Tuning a nanobody against a Prevotella transglycosylase SLT domain-containing protein

Target sequence: MMLAFVSTGANAANENDDFDWSPVVDAIIHVESRGNANARNGQYVGVLQMSPTVVKAVNQILKQKGLKRRFSLADRYSVSKSREMFEIFMSYYNPNNSIEKAIRMWKGGTGYSIRATQKYFRKVMQHIDFD

Starting nanobody: QVQLVESGGGVVQPGRSLRLSCAASGSISSFLAMGWYRQAPGKQRELVASIFKKKDRTNYADSVKGRFTISRDNSKNTMYLQMNSLKPEDTAVYYCYAQSWDKEPSSGRGFYNYWGQGTQVTVSS

The two are predicted to dock like this:
Amino acid sequence: MMLAFVSTGANAANENDDFDWSPVVDAIIHVESRGNANARNGQYVGVLQMSPTVVKAVNQILKQKGLKRRFSLADRYSVSKSREMFEIFMSYYNPNNSIEKAIRMWKGGTGYSIRATQKYFRKVMQHIDFD
Amino acid sequence: QVQLVESGGGVVQPGRSLRLSCAASGSISSFLAMGWYRQAPGKQRELVASIFKKKDRTNYADSVKGRFTISRDNSKNTMYLQMNSLKPEDTAVYYCYAQSWDKEPSSGRGFYNYWGQGTQVTVSS
């Protein structure tokens, strides 16, 4: 009785977006950092070259969903936590799970330009392995 | 331009099975990803299952794991969703979707998203 009711909120968050982003994320990681979890470029760090703004957005999504979990800026150095943050971000901003939107939005933000992101988009698509 | 048409929906009692089909008007062998979404009245649309191009790599929402199976048949240009042990909470409009990428598009496009019109599934006594 107590255990089931206490934990239901956390389980709901982990079920929000079950689209398998792994092939896309692997390609983005290759393009962004070549897999270097310690990569830094100004405010962008880790395998996904994530900004502090993305971490803040992910925490706001979790709050809106009524979830207690939060990520720190240091979590960007963790490959597994960076992948989780990507998936949470896409579950909110990309609910139709468009592969094109995921790639362009990662480069250009939620208001991305097709033209400005075209070179990046084509580069990422060349590294995607859907096997 | 490819069109997707769902079929196989209907009204069934709890515990029964249905098989949805998503027929494409063109070849599906080049699709990167295909899948099913559902939307119940007053709820947000949610992903149910997805299948990727090669090796039929599949993924399922936790609420349907072990009960639903996604598959595709490239020779018939059709994707399927086998829905077993249906529950009232599975009641929704089910939409198929697909995404394709043409590295060397003759028209300059390259990435395409396709959605079906939906088929109703109702699970009730």
């Amino acid at each position: 009785m107590m255990l089931a009711f206490v934990s239901t909120g956390a389980n709901a968050a982990n079920e929000n977006d079950d689209f398998d982003w792994s092939p896309v994320v692997d390609a983005i990681i290759h393009v962004e950092s070549r897999g270097n979890a310690n990569a830094r470029n100004g405010q962008y760090v880790g395998v996904l070259q994530m900004s502090p703004t993305v971490v803040k957005a992910v925490n706001q999504i979790l709050k809106q969903k009524g979830l207690k979990r939060r990520f720190s800026l240091a979590d960007r150095y963790s490959v597994s936590k960076s992948r989780e943050m990507f998936e949470i971000f896409m579950s909110y901003y990309n609910p139709n799970n468009s592969i094109e939107k995921a790639i362009r939005m990662w480069k250009g933000g939620t208001g991305y330009s097709i033209r400005a992101t075209q070179k990046y988009f084509r580069k990422v698509m060349q590294h995607i392995d859907f096997d | 331009q490819v069109q997707l048409v769902e079929s196989g929906g209907g009204v069934v009692q709890p515990g029964r099975s249905l098989r949805l089909s998503c027929a494409a008007s063109g070849s599906i062998s080049s699709f990167l990803a295909m899948g099913w979404y559902r939307q119940a009245p007053g709820k947000q649309r949610e992903l149910v299952a997805s299948i990727f191009k090669k090796k039929d790599r599949t993924n399922y929402a936790d609420s349907v794991k072990g009960r639903f199976t996604i598959s595709r048949d490239n020779s018939k240009n059709t994707m399927y969703l086998q829905m077993n042990s249906l529950k009232p909470e599975d009641t929704a409009v089910y939409y198929c979707y697909a995404q394709s990428w043409d590295k060397e598009p003759s028209s300059g496009r390259g990435f395409y998203n396709y959605w079906g019109q939906g088929t109703q599934v109702t699970v009730s006594s």

On this Prevotella protein, the nanobody's CDR2 meets target Phe19 and the acidic Asp18 and Asp20, while CDR1 touches target Phe130. CDR3 covers target Ile99, Phe121 and Met125, and the framework hydrogen-bonds to target Asn96 and Asn97. Numbering is sequential along each chain, with no antibody scheme.

Every structure and effect described here comes from a computer prediction of the interface, not from measurement. Each mutant is built on and compared with the best design so far, called the template. Substituted residues are always the binder's, and the residues they touch are the target's.

The first mutant combines Lys54→Tyr and Asn59→Val in CDR2. Lys54 rests against target Asp131, while Asn59 touches Asp20 and hydrogen-bonds to the Asp18 backbone. The result is a large predicted loss, with no reliable binding geometry. Valine cannot make a side-chain hydrogen bond, which may contribute.

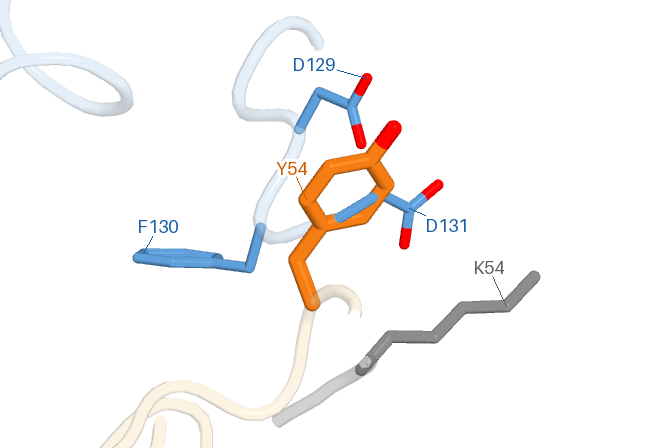
Lys54→Tyr is overlaid on the template's pose, with the old side chain gray, the new one orange, and target Asp129, Phe130 and Asp131 blue. Only one of the repeated predictions is pictured each time, with dashes for its possible hydrogen bonds; the discussion ignores those that don't recur across predictions.

Leu32→Lys in CDR1 and Phe52→Tyr in CDR2 alter residues touching target Phe130, with Phe52 also meeting Phe19 and Asp20. A large predicted loss follows, and the nanobody cannot be placed confidently. Added charge or polarity may suit this greasy patch poorly.

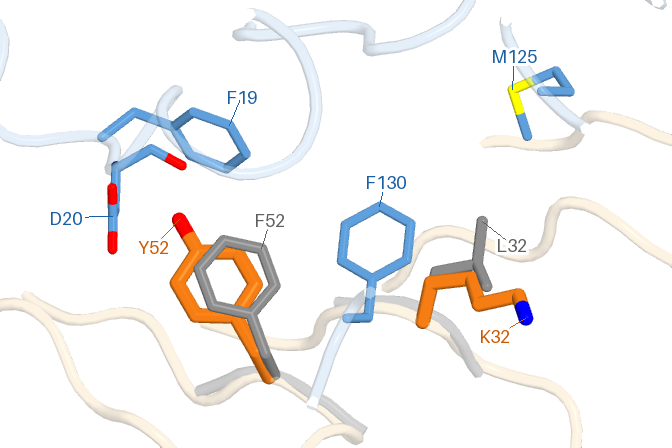
Phe52→Tyr and Leu32→Lys are overlaid on the template's pose near target Phe19, Asp20 and Phe130.

Leu32→Phe changes the same Phe130 contact, alongside Gln99→Met in CDR3. The glutamine hydrogen-bonds to the backbone of target Asn97 and Ile99. The predicted loss is large and the pose uncertain. Methionine lacks the amide for those bonds, and phenylalanine may crowd its neighbours.

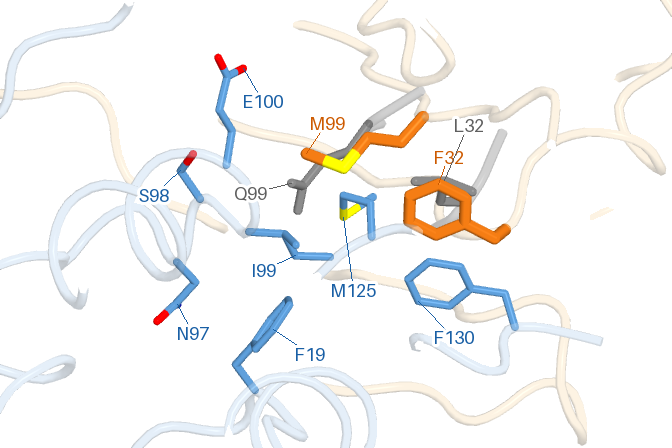
Gln99→Met and Leu32→Phe appear with target Asn97, Ile99 and Phe130.

Phe52→Trp and Trp101→Tyr exchange aromatic rings. Phe52 lies against target Phe19, Asp20 and Phe130, and Trp101 in CDR3 against Phe121 and Met125. The pair brings a predicted gain and enters the template. Trp52 keeps the old contacts, reaches target Pro23 and Ile99, and hydrogen-bonds to the Asp20 backbone, while Tyr101 retains its predecessor's partners. Tryptophan's broader ring and NH donor are a plausible cause, though neither substitution is tested alone.

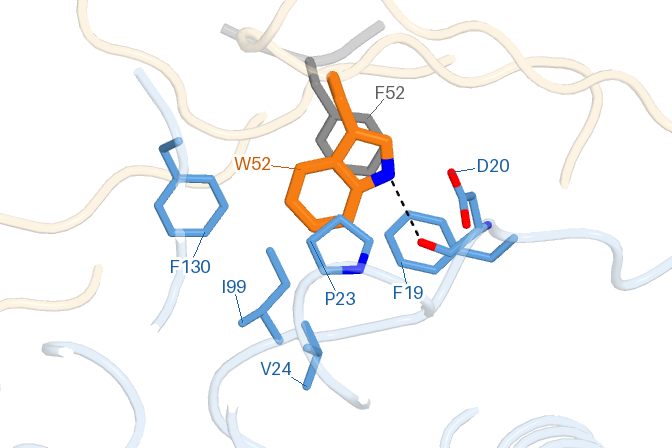
Phe52→Trp is shown among target Phe19, Asp20, Pro23, Ile99 and Phe130.

Next come Leu32→Ile, beside target Phe130, and Phe111→Leu, where the CDR3 ring covers target Ile99, Glu100, Phe121 and Met125. They produce a large predicted loss. No dependable pose emerges, so contacts cannot explain why such conservative changes cost so much.

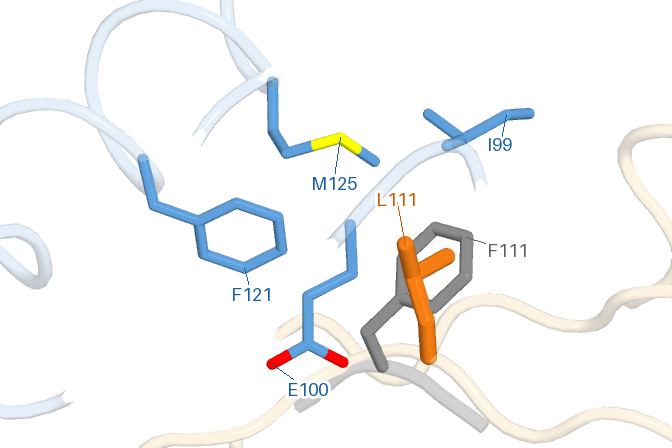
Phe111→Leu is shown against target Ile99, Glu100, Phe121 and Met125.

Arg109→Ser now accompanies Phe111→Leu at that patch. Arg109 forms a salt bridge with target Glu100 and touches Ile114, but lies near the positive Arg104. The mutant shows a large predicted loss. Ser109 hydrogen-bonds to Glu100 and touches Phe121, and Leu111 keeps the ring's partners. The missing salt bridge may matter, as may binder Tyr37 losing its hold on target Asn96.

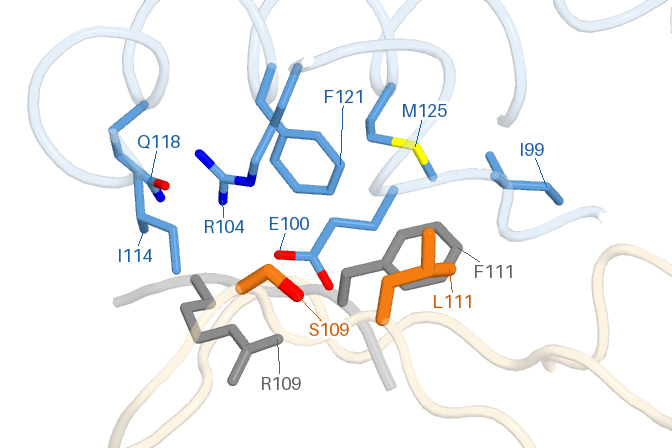
Phe111→Leu and Arg109→Ser appear with target Glu100, Arg104, Ile114 and Phe121.

Tyr101→Val replaces the ring on target Phe121 and Met125, and Arg109→Lys changes the partner of target Glu100. The outcome is a large predicted loss, without a trustworthy complex. Lysine preserves the charge, so its different geometry or valine's short reach may be responsible.

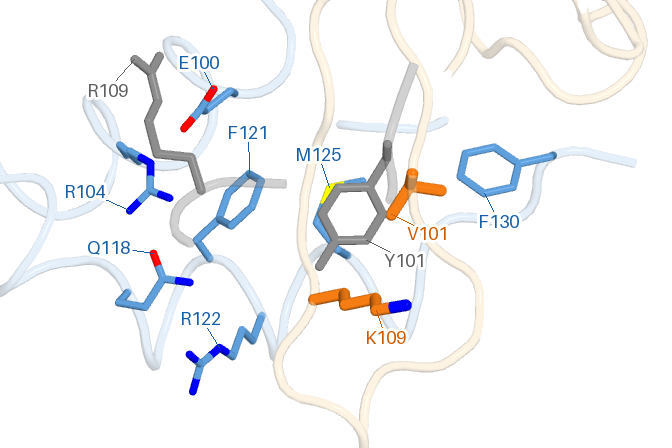
Tyr101→Val and Arg109→Lys are drawn beside target Glu100, Phe121 and Met125.

Ser50→Ala alters a CDR2 contact with target Phe19, and Asn113→Glu a CDR3 residue that only grazes Ser98 and Glu100. A predicted gain carries both into the template. Ala50 still meets Phe19, and Glu113 hydrogen-bonds to Ser98 despite the nearby negative Glu100. Binder Asn59 also gains contact with Phe19, and binder Asp62 a backbone hydrogen bond to target Asp18. The new bonds or a less polar neighbour for Phe19 could explain the gain.

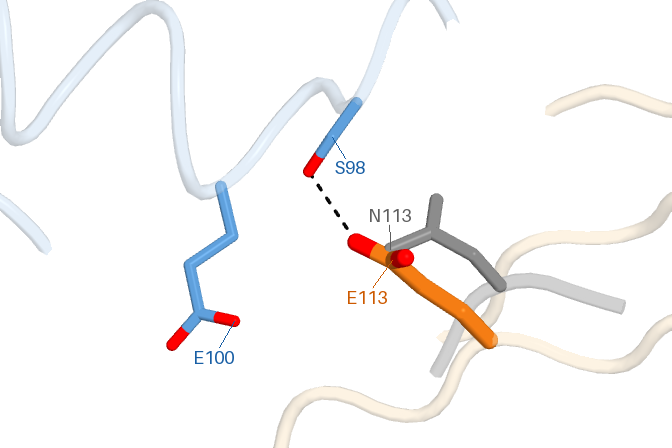
Asn113→Glu is shown beside target Ser98 and Glu100.

Trp52→Ser is paired with Gly108→Gln in CDR3. Trp52 now lies against target Phe19, Pro23, Val24 and Ile99 and bonds to the Asp20 backbone, while Gly108 skims Gln118 and Arg122. The predicted loss is large, leaving the placement unresolved. Serine probably cannot fill the ring's space.

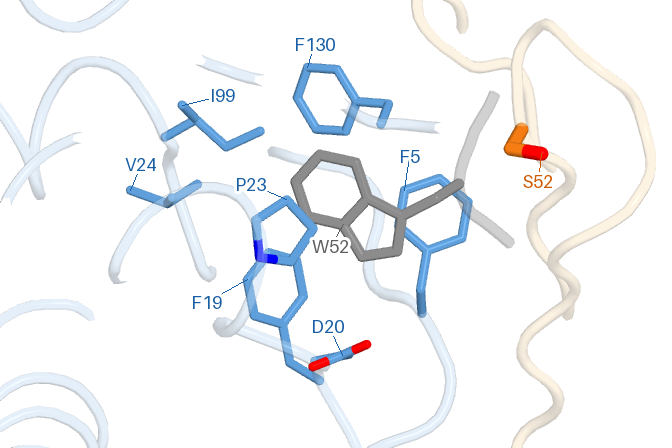
Trp52→Ser appears among target Phe19, Asp20, Pro23, Val24 and Ile99.

Trp52→Leu replaces the same ring, while Glu113→Lys reverses the charge of the residue bonded to target Ser98. This gives a large predicted loss and no convincing pose. Leucine is hydrophobic but lacks tryptophan's breadth and donor, although the lysine could equally be at fault.

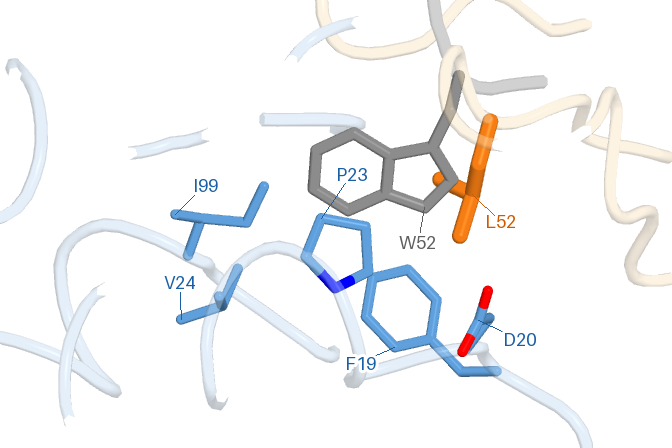
Trp52→Leu is drawn with target Phe19, Asp20, Pro23, Val24 and Ile99.

Gln99→Leu changes the amide bonded to the backbone of target Asn97 and Ile99, and Tyr101→Val the ring on Phe121 and Met125. A large predicted loss results, with no reliable arrangement. Lost hydrogen bonds and reduced packing are both plausible causes.

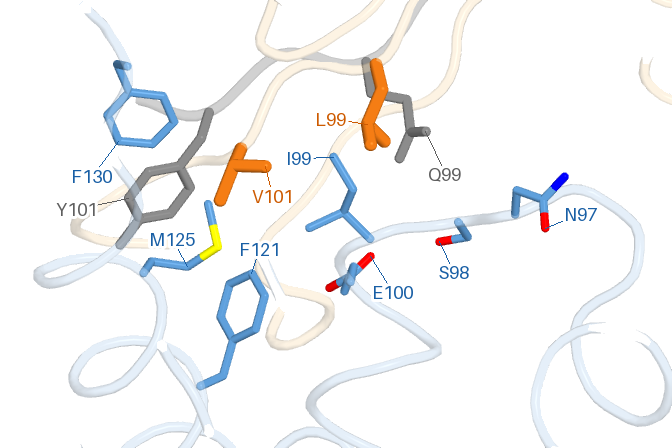
Gln99→Leu and Tyr101→Val are overlaid on the template's pose near target Asn97, Ile99, Phe121 and Met125.

Another mutant combines Ala50→Gly, Arg57→Tyr, Tyr101→Ala and Gly108→Asn. Ala50 touches target Phe19, and Arg57 in CDR2 meets Pro23 and forms a salt bridge with Asp20. Tyr101 covers target Phe121 and Met125, and Gly108 brushes Gln118 and Arg122. The predicted loss is large and the docking uncertain, perhaps because a charge pair and nonpolar surface disappear together.

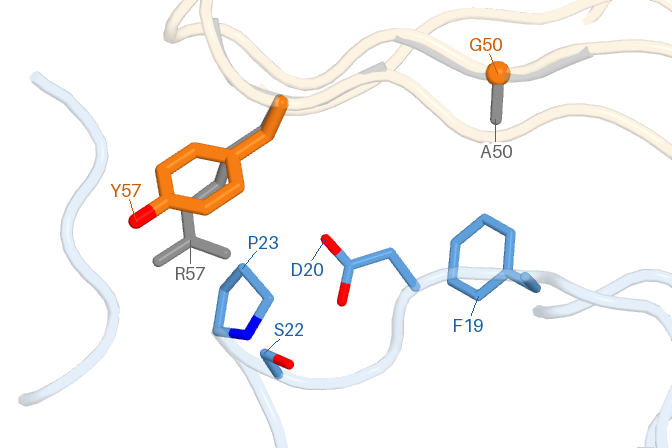
Arg57→Tyr and Ala50→Gly are overlaid on the template's pose near target Phe19, Asp20 and Pro23.

Gly108→Pro, at the edge of target Gln118 and Arg122, comes with Phe111→Leu, whose ring currently touches Ile99, Glu100 and Phe121. The effect is a predicted loss. The Pro108 backbone bonds to Gln118 and Leu111 adds target Met125, but binder Tyr101 leaves Phe121 and binder Arg109 loses its salt bridge. Rigid proline may reshape the loop unfavourably.

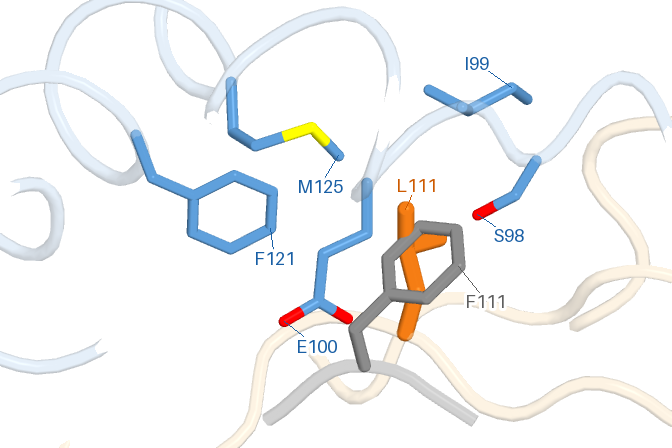
Phe111→Leu appears with target Ile99, Glu100, Phe121 and Met125.

Arg57→His and Gln99→His alter the salt bridge to target Asp20 and the backbone bonds to Asn97 and Ile99. Together they cause a large predicted loss, with no settled pose. Histidine, mostly neutral and less flexible, probably imitates these side chains poorly.

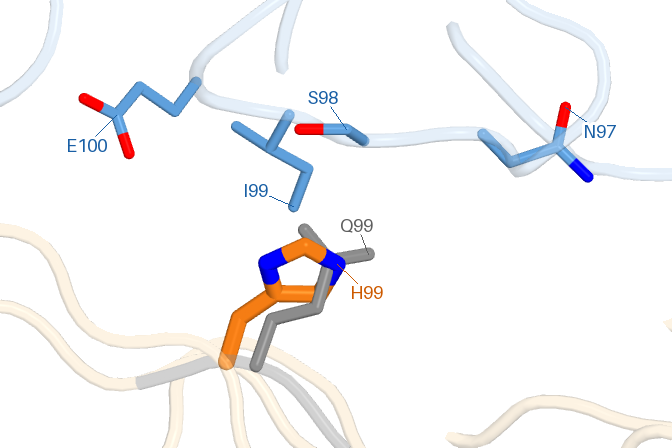
Gln99→His is shown beside target Asn97, Ser98, Ile99 and Glu100.

Gln99→Asn, Lys103→Gly, Arg109→Leu and Phe111→Tyr all fall in CDR3. The old residues respectively bond to the target backbone, graze Arg122, pair with Glu100, and cover Ile99, Glu100 and Phe121. There is a large predicted loss, and no confident complex to inspect. A shorter amide may miss the backbone, but no single cause can be separated.

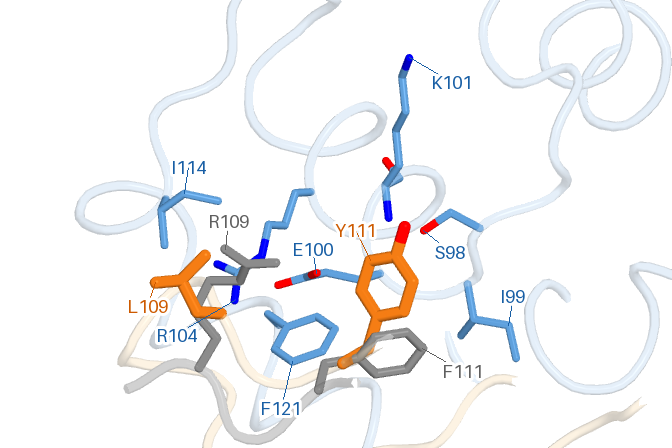
Phe111→Tyr and Arg109→Leu are overlaid on the template's pose near target Ile99, Glu100, Ile114 and Phe121.

Leu32→Ile, Lys55→Glu, Arg109→Ser and Phe111→Leu span all three CDRs. Leu32 touches target Ile99 and Phe130, and Lys55 has no steady partner. Arg109 pairs with target Glu100 near Arg104, and Phe111 covers Ile99, Glu100 and Phe121. This mutant yields a predicted gain and becomes the template.

Ile32 keeps the same partners, Ser109 bonds to Glu100 and touches Phe121, and Leu111 adds target Met125. Binder Tyr97 gains a hydrogen bond to the target Asn96 backbone, and binder Glu113 no longer sits close to Glu100, though Tyr101 leaves Phe121. Three of these substitutions appear in earlier losing pairs, so their value seems to depend on context. Their combination, Glu55, or the inherited Ala50 and Glu113 could make the difference; the contacts do not settle which.

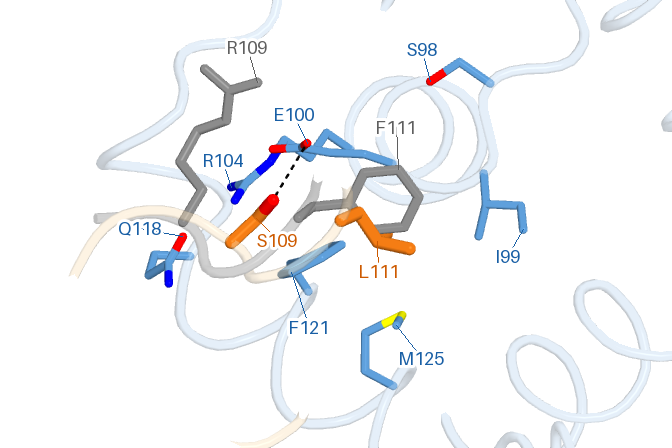
Phe111→Leu and Arg109→Ser are drawn with target Ile99, Glu100, Arg104, Phe121 and Met125.

Ile32→Val and Leu111→Val shorten two side chains that both touch target Ile99. A predicted loss follows. Each valine keeps its other partners but loses Ile99, suggesting that these positions need enough length to reach it.

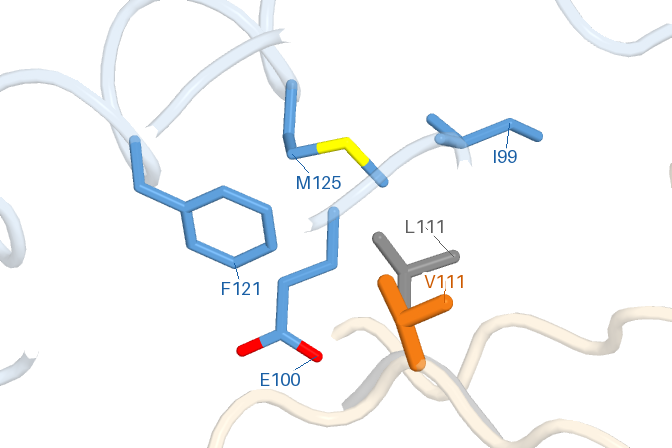
Leu111→Val is shown with target Ile99, Glu100, Phe121 and Met125.

Ile32→Leu is combined with Arg57→Trp, Asn59→Arg and Ser109→Asn. Ile32 touches target Ile99 and Phe130, Arg57 pairs with Asp20, Asn59 bonds to the Asp18 backbone, and Ser109 bonds to Glu100. The predicted loss is large, with no dependable placement. Bulkier CDR2 residues may disrupt the polar contacts along the target's acidic loop.

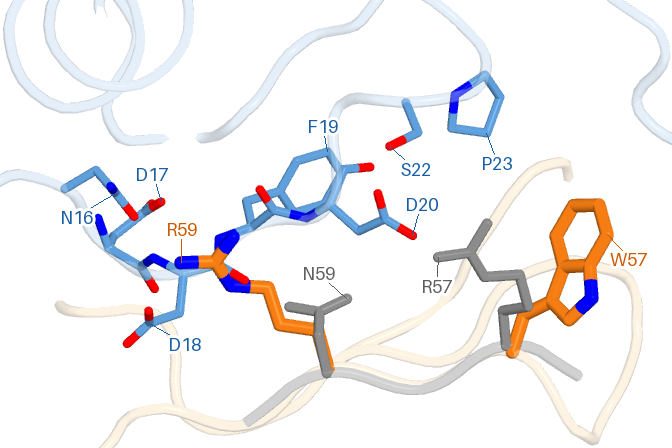
Asn59→Arg and Arg57→Trp are overlaid on the template's pose near target Asp18, Phe19 and Asp20.

The best design carries Leu32→Ile, Ser50→Ala, Phe52→Trp, Lys55→Glu, Trp101→Tyr, Arg109→Ser, Phe111→Leu and Asn113→Glu. It shows a large predicted gain over the start and a confidently modelled interface.

Final nanobody: QVQLVESGGGVVQPGRSLRLSCAASGSISSFIAMGWYRQAPGKQRELVAAIWKKEDRTNYADSVKGRFTISRDNSKNTMYLQMNSLKPEDTAVYYCYAQSYDKEPSSGSGLYEYWGQGTQVTVSS

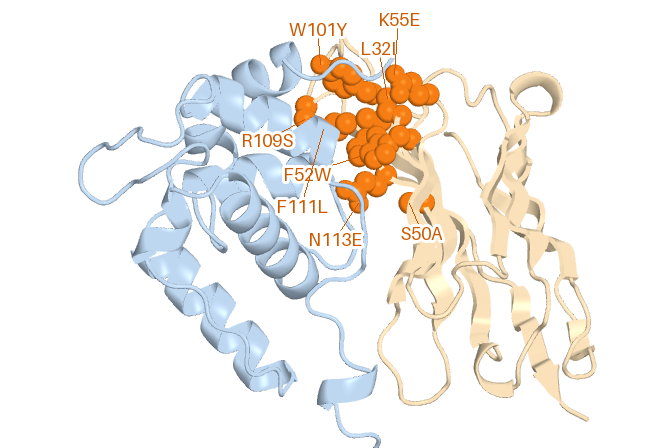
The final complex shows the target in pale blue and the binder in pale orange, with side chains that differ from the start as orange spheres.

Against this target, the predictions favor well-fitted nonpolar contacts. Binder position 52 suits tryptophan, which spans target Phe19, Pro23, Ile99 and Phe130 and bonds to the Asp20 backbone, with a small alanine at position 50. Binder Ile32 and Leu111 are long enough to reach target Ile99, and an aromatic residue at 101 covers target Met125.

They also favor keeping the surrounding polar contacts: binder Gln99 to the backbone of target Asn97 and Ile99, binder Arg57 to target Asp20, binder Asn59 to the target Asp18 backbone, binder Glu113 to target Ser98, and binder Tyr37 and Tyr97 to target Asn96. Binder Ile32, Ser109 and Leu111 are supported only as a set, together with Glu55.

The changes to avoid are shrinking binder position 52, removing the ring at 101, using valine at both 32 and 111, and replacing Arg57, Asn59 or Gln99. Because every mutant carries several substitutions, each of these preferences is an inference from combinations.